# Substitutions in a nanobody designed against a WYL domain-containing protein

The target is a WYL domain-containing protein from Coriobacteriales, possibly a single domain of it.

Target sequence: MRGLVAEEVECRRPWRFEIEFDEGKAAPHGTTADELYDRVGAFVEPYGNVRVARGTWQVCEGADEFRAQPVALARLVRERWVMQSVRAITYCEDGVEGDYLDVVRRVSPRLICD

Starting nanobody: EVQLVESGGGLVQPGGSLRLSCAASGRTSSIYLMGWFRQAPGQEREFVALIDLLGRSTDYSDSAKGRFTISRDNAKNTVYLQMNSLKPEDTGVYFCAAELLDDEPDFYWGQGTQVTVSS

The site is mostly helical. One stretch of the target presents Phe66, Pro70, Val71 and Ala74, followed by the basic Arg75 and Arg78. Another runs from Tyr100 to Leu111, and a strand contributes Tyr91 and Glu93. Numbering is sequential along each chain and follows no antibody scheme.

All structures and binding effects here are computed, and only experiments could confirm them. Each mutant is made from, and compared with, the best nanobody so far, called the incumbent.

## Leu33Val/Pro105Gln

Leu33Val/Pro105Gln is likely a setback and is dropped. In the starting design, Leu33 of CDR1 rests on target Phe66, and Pro105 of CDR3 on target Arg75. The mutant cannot be placed reliably on the target, so whether valine's shorter reach or the loss of proline's rigidity matters is unknown.

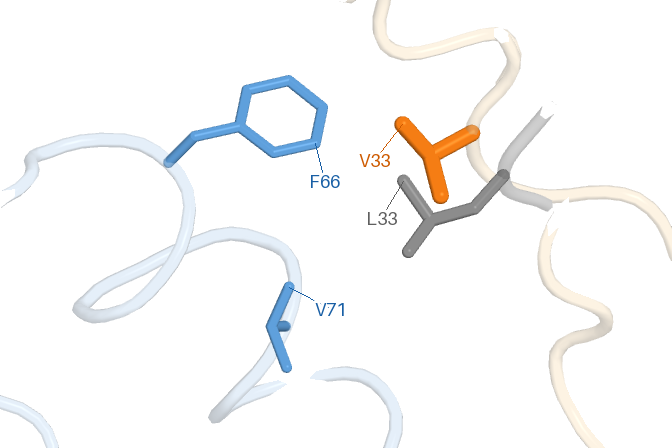
Leu33Val beside target Phe66 and Val71, with the old side chain gray, the new one orange and target residues blue. Here and below, any dashes link polar atoms that lie close in one sampled model; the discussion ignores those that don't recur across predictions.

## Leu33His

In the computational screen, Leu33His is predicted to weaken binding greatly, and the starting design stays. Histidine puts a polar ring where leucine meets target Phe66, and no dependable binding geometry emerges. Because the substitution is made alone, it suggests that this position needs a nonpolar side chain.

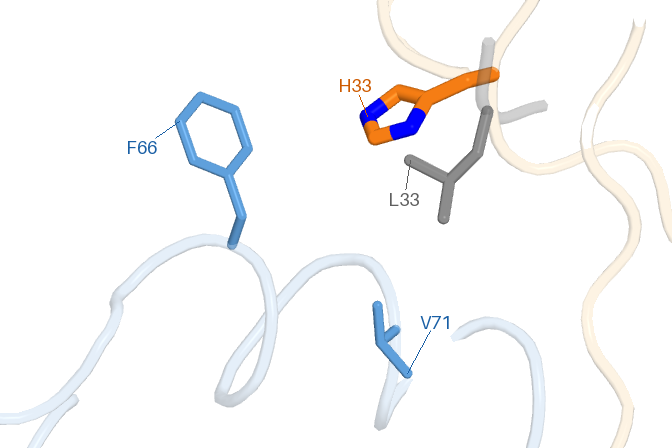
Leu33His with target Phe66 and Val71.

## Leu100Tyr/Asp102Ile

Leu100Tyr/Asp102Ile seems unfavorable to predicted binding and is not kept. Binder Leu100 hydrogen-bonds to target Arg78 through its backbone, while binder Asp102 hydrogen-bonds to target Ser108 and forms a salt bridge with target Arg110. Isoleucine can supply neither of aspartate's side-chain bonds, a plausible cost, but the mutant's placement is uncertain and the bulkier tyrosine may contribute.

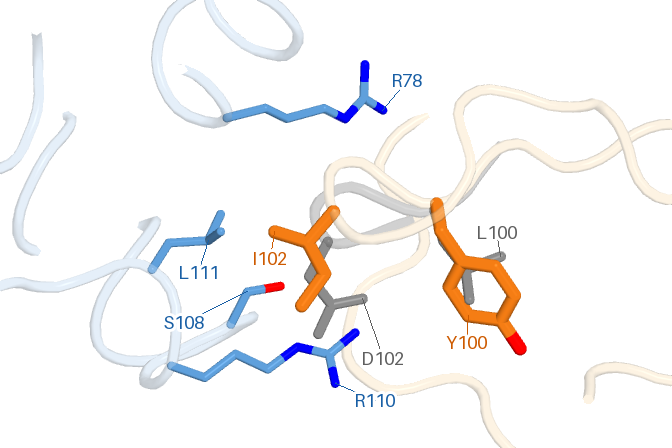
Leu100Tyr/Asp102Ile laid onto the earlier design's pose, with target Arg78, Ser108, Arg110 and Leu111.

## Arg27Asp/Ser57Tyr

Applied to the incumbent, Arg27Asp/Ser57Tyr disfavors modelled binding and is discarded. Binder Arg27 lies near target Arg110, so reversing its charge could relieve repulsion. Ser57 of CDR2, however, fits against target Trp15 and Phe66 and hydrogen-bonds to target Glu93, where tyrosine may be too large. The modelled complex is too uncertain to support either idea.

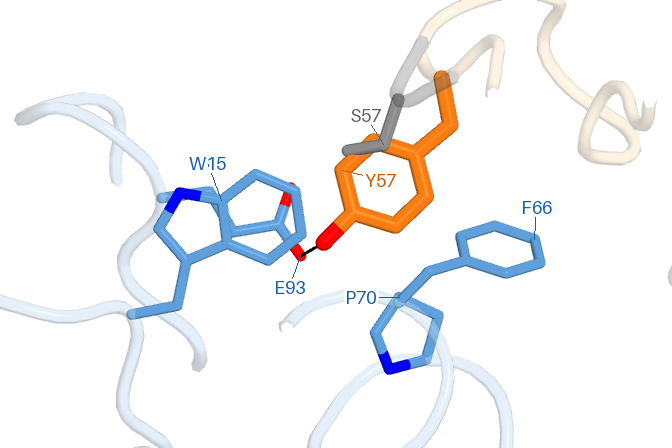
Ser57Tyr with target Trp15, Phe66, Pro70 and Glu93.

## Ser57Arg

The computed verdict on Ser57Arg is detrimental, leaving the incumbent unchanged. Arginine could in principle pair with target Glu93, serine's hydrogen-bond partner, yet the mutant finds no convincing orientation. A small side chain may matter more here than a complementary charge.

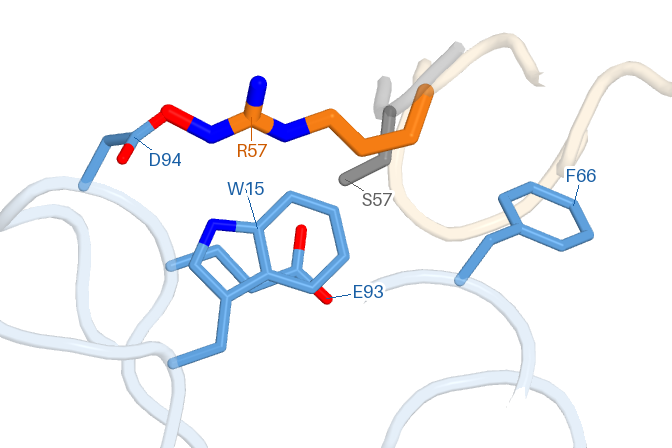
Ser57Arg with target Trp15, Phe66, Glu93 and Asp94.

## Tyr32Ile/Asp59Thr

Tyr32Ile/Asp59Thr is likely a large improvement, and the mutant becomes the incumbent. Binder Tyr32 lies against target Ala74, whereas isoleucine only grazes target Ala74, Tyr100 and Val103. Binder Thr59 keeps aspartate's contact with target Phe66 without holding a negative charge beside target Asp64.

In CDR3, Leu101 gains packing against target Val77 and Arg78, and Pro105 against that same arginine, while Asp102 leaves target Leu111. Relief of repulsion and a closer fit after removal of the tyrosine ring are both plausible causes, and this pair cannot separate them.

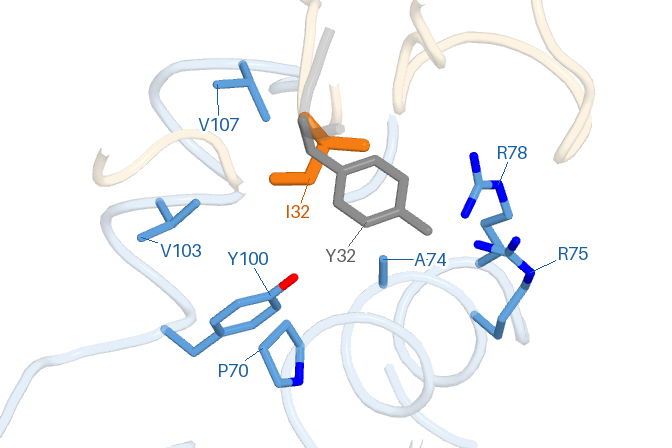
Tyr32Ile amid target residues including Ala74, Tyr100 and Val103.

## Leu33Met/Leu54Val

Leu33Met/Leu54Val is predicted to strengthen binding, and both substitutions are carried forward. Binder Leu33 reaches only target Phe66, while methionine extends to Pro70 and Val71. In the incumbent, Leu54 meets target Tyr91, and the more compact valine adds target Tyr100 and Val103. Binder Ser57 trades its contact with target Phe66 for packing and a backbone hydrogen bond with target Glu93. Broader nonpolar contact may outweigh the loss of a salt bridge between binder Glu99 and target Arg75.

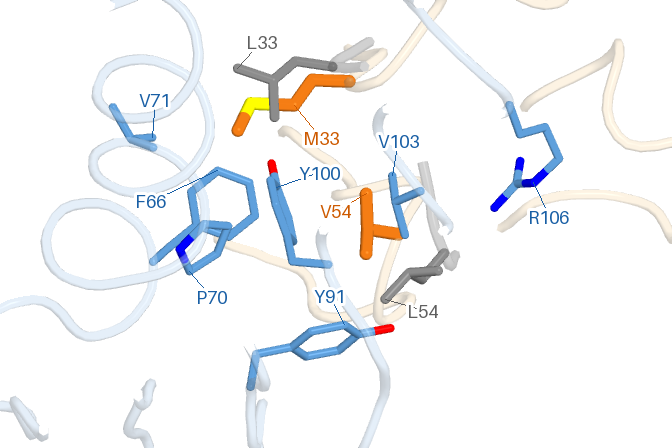
Leu33Met/Leu54Val with target residues including Phe66, Pro70, Val71, Tyr91, Tyr100 and Val103.

## Met33Phe

Met33Phe, placed in the incumbent, appears favorable to computed binding and is retained. Phenylalanine keeps methionine's contacts with target Phe66, Pro70 and Val71 and adds Ala74. The gain belongs to this substitution alone, probably because a broad, rigid, nonpolar ring covers the hydrophobic helix face more fully.

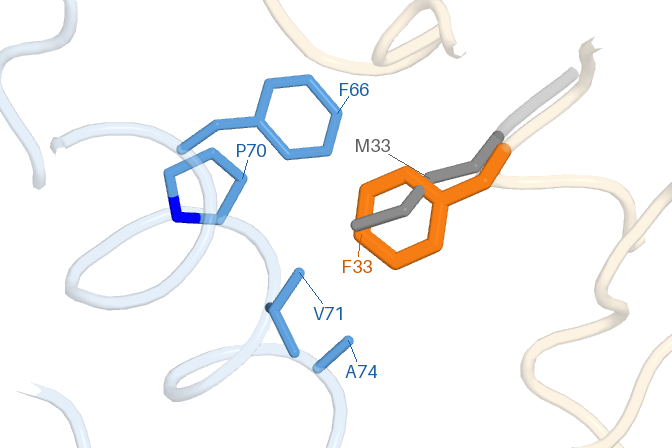
Met33Phe with target Phe66, Pro70, Val71 and Ala74.

## Phe33Leu/Asp52Ile

Phe33Leu/Asp52Ile strongly disfavors predicted binding and is rejected. Leucine shrinks the footprint of binder position 33 back to target Phe66. Isoleucine keeps the contacts of binder Asp52 with target Phe66 and Pro70 and removes a like charge near target Glu93, but binder Ser57 loses its backbone bond to that glutamate. Reduced helix coverage and a disturbed CDR2 could both contribute.

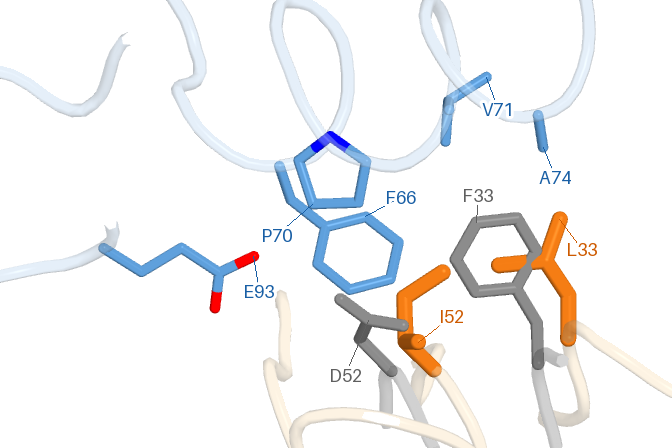
Phe33Leu/Asp52Ile with target Phe66, Pro70, Val71, Ala74 and Glu93.

## Ile32Leu

Ile32Leu is likely a setback, so isoleucine stays. Leucine sits more firmly on target Ala74, which isoleucine only brushes. Elsewhere, binder Asp52 leaves target Pro70, binder Val54 leaves target Tyr91, and binder Ser57 loses its backbone bond to target Glu93. The different branching may shift the nanobody at the expense of CDR2.

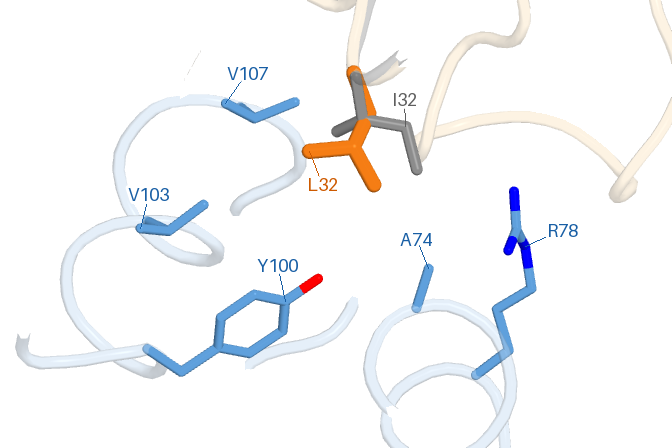
Ile32Leu with target Ala74, Arg78, Tyr100, Val103 and Val107.

## Ser30Asp/Leu101Ile

The screen predicts much weaker binding for Ser30Asp/Leu101Ile, which is set aside. Binder Leu101 nestles among target Ala74, Val77, Arg78, Val104, Val107, Ser108 and Leu111. Isoleucine packs against only Ser108 and Leu111 of these, though its backbone bonds to Arg78. At binder position 30, aspartate loses serine's hydrogen bond to the backbone of target Val107. Either loss could explain the decline.

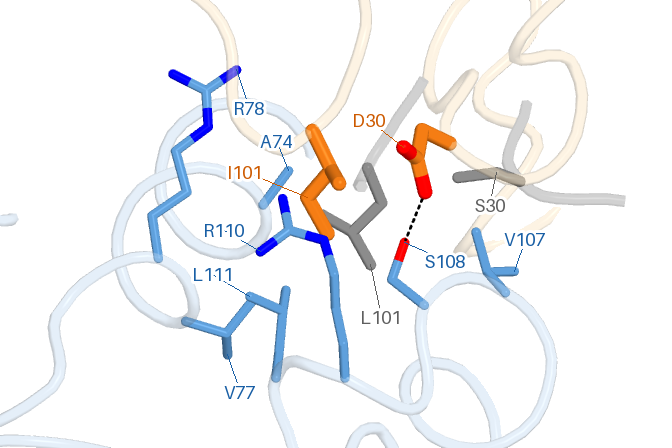
Ser30Asp/Leu101Ile with target residues including Ala74, Arg78, Val107, Ser108 and Leu111.

## Ser57Leu/Asp102Gln

Ser57Leu/Asp102Gln seems highly unfavorable to modelled binding and is not adopted. Leucine lacks the hydroxyl that serine offers target Glu93, and glutamine lacks the charge that aspartate offers target Arg110. No trustworthy complex is obtained, so these explanations rest on the incumbent's contacts alone.

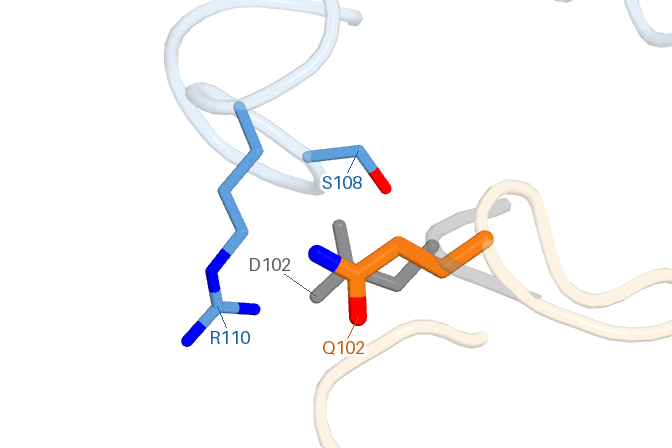
Asp102Gln with target Ser108 and Arg110.

## Arg56Asp/Asp103Gly

Applied to the incumbent, Arg56Asp/Asp103Gly is predicted to be roughly binding-neutral and is not carried forward. Binder residue 56 only skims target Glu93 with either charge. Binder residue 103 bonds to target Arg78 through its backbone, which glycine preserves. Both side chains appear dispensable, although binder Asp102 loses its backbone bond to target Arg110.

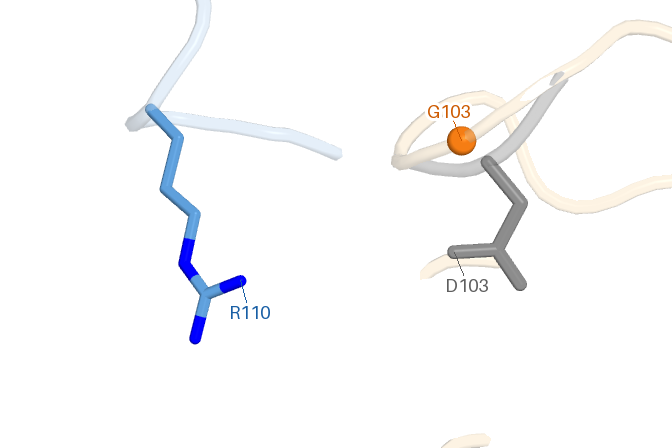
Asp103Gly with target Arg110.

## Asp52Gly/Glu99Tyr

The computed verdict on Asp52Gly/Glu99Tyr is severely detrimental, and the incumbent stands. Glycine gives up aspartate's packing against target Phe66, Pro70 and Glu93, retaining only a glancing touch on Phe66. Tyrosine exchanges glutamate's salt bridge with target Arg78 for contact with target Val71. Binder Ser30, Phe33 and Ser57 also lose contacts, suggesting a disturbance that spreads across the loops.

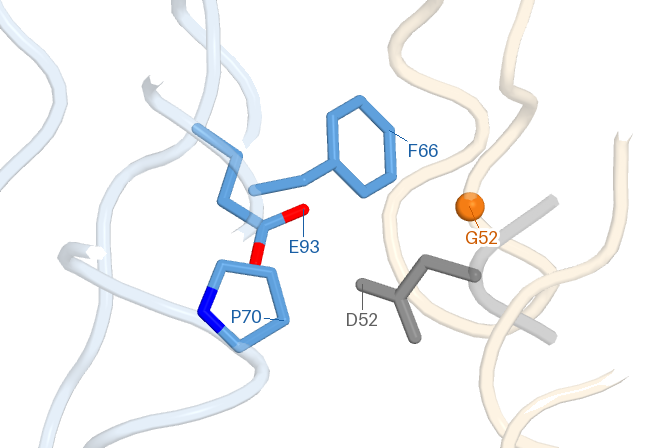
Asp52Gly with target Phe66, Pro70 and Glu93.

## Asp102Thr/Asp103Ser

Asp102Thr/Asp103Ser is likely a setback and is dropped. Threonine forms a backbone bond to target Arg78 but loses aspartate's bonds to target Ser108 and Arg110. Binder Ser103 loses the backbone bond to Arg78 that its predecessor makes. Since glycine is tolerated at 103, the change at 102 is the likelier cause, though it is not isolated.

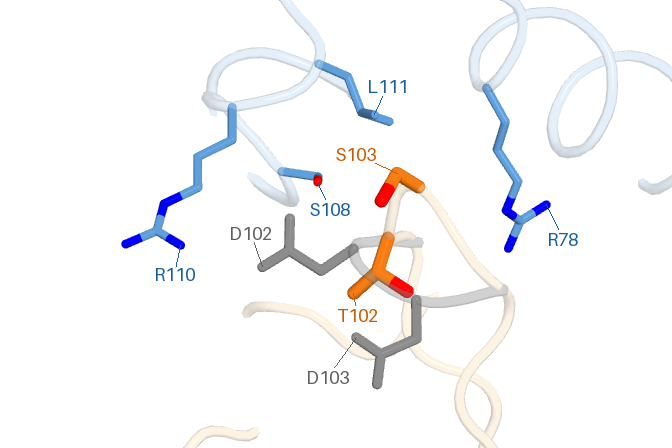
Asp102Thr/Asp103Ser with target Arg78, Ser108, Arg110 and Leu111.

## Val54Leu/Thr59Asp

Val54Leu/Thr59Asp, which restores two starting residues, is predicted to weaken binding and is discarded. Leucine scarcely reaches target Tyr91 and loses valine's contacts with target Tyr100 and Val103. Aspartate returns a negative charge to the vicinity of target Asp64. The result agrees with the earlier gains without showing which position matters more.

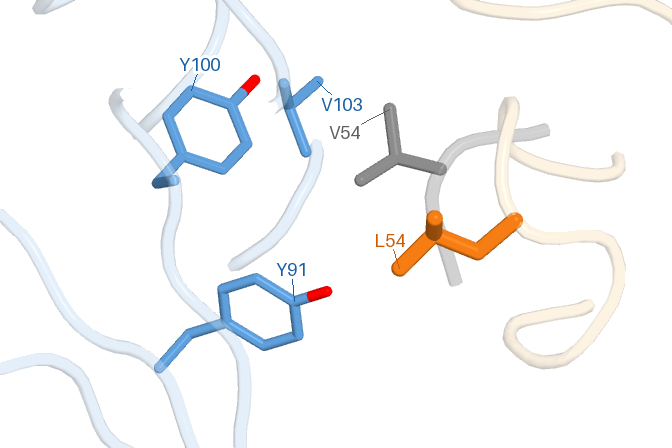
Val54Leu with target Tyr91, Tyr100 and Val103.

## Ser30Glu/Asp52Met

Ser30Glu/Asp52Met appears very unfavorable to predicted binding and is not kept. Glutamate loses serine's bond to the backbone of target Val107. Methionine leaves target Glu93 and reaches target Tyr100 and Val103, while binder Val54 parts from target Tyr91 and binder Ser57 loses its backbone bond to Glu93. The added nonpolar contact apparently cannot offset these losses.

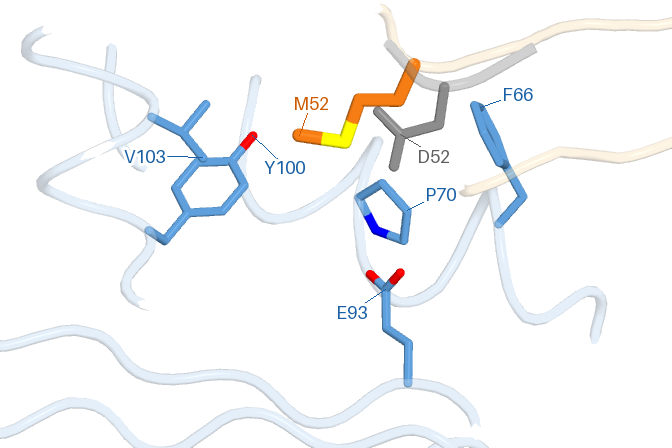
Asp52Met with target Phe66, Pro70, Glu93, Tyr100 and Val103.

## Asp52Val/Asp102Gln

Applied to the incumbent, Asp52Val/Asp102Gln strongly disfavors computed binding and is rejected. Valine still meets target Phe66 and Pro70, but CDR2 again loses contacts with target Tyr91 and Glu93. Glutamine makes a backbone bond to target Arg78 in place of aspartate's bonds to target Ser108 and Arg110. Both loops may therefore contribute to the decline.

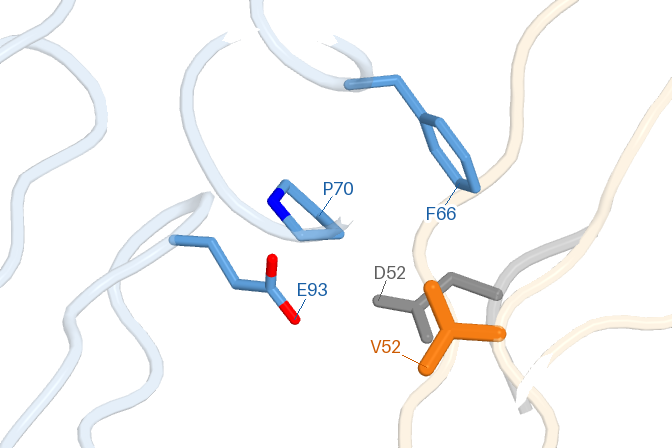
Asp52Val with target Phe66, Pro70 and Glu93.

## The resulting design

The best design is the Met33Phe mutant, which carries Tyr32Ile/Leu33Phe/Leu54Val/Asp59Thr relative to the starting nanobody and is predicted to bind far better.

Final sequence: EVQLVESGGGLVQPGGSLRLSCAASGRTSSIIFMGWFRQAPGQEREFVALIDLVGRSTTYSDSAKGRFTISRDNAKNTVYLQMNSLKPEDTGVYFCAAELLDDEPDFYWGQGTQVTVSS

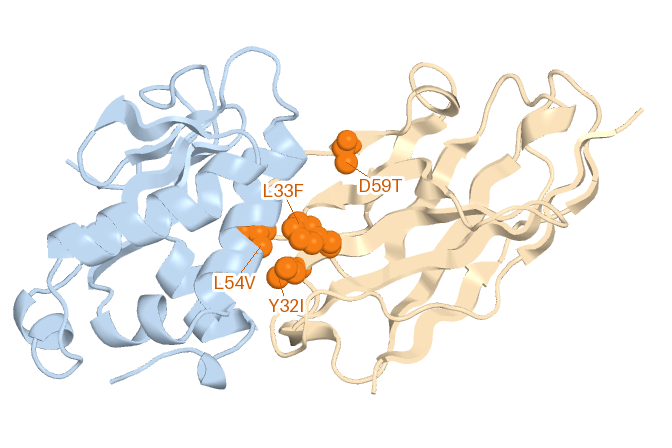
The whole final complex, with the target pale blue, the binder pale orange and side chains that differ from the start as orange spheres.

## What this target wants from a binder

The predictions favor nonpolar side chains of particular shapes. The clearest case is phenylalanine at binder position 33, covering target Phe66, Pro70, Val71 and Ala74, where polar histidine fares badly. Isoleucine is preferred to leucine at binder position 32 despite its lighter contact. Paired substitutions also support binder Val54 against target Tyr91, Tyr100 and Val103, and binder Leu101 between the helical stretches.

Around these, the models favor small polar residues: binder Ser30 at the backbone of target Val107, binder Ser57 at target Glu93, and uncharged binder Thr59 near target Asp64. They also favor the CDR3 acids Glu99 and Asp102 facing target Arg78 and Arg110, respectively. Of these positions, only 57 is tested alone.

The predictions argue against bulk at binder position 57, acids at 30 or 59, and loss of the charge at 102, whereas 56 and 103 appear tolerant. They also favor keeping binder Asp52 despite its proximity to target Glu93. Every mutant replacing it fares far worse and loses the backbone bond from binder Ser57 to that glutamate, although each carries a second substitution. Removing an apparent repulsion or adding a contact seems worthwhile only when the rest of the interface keeps its fit.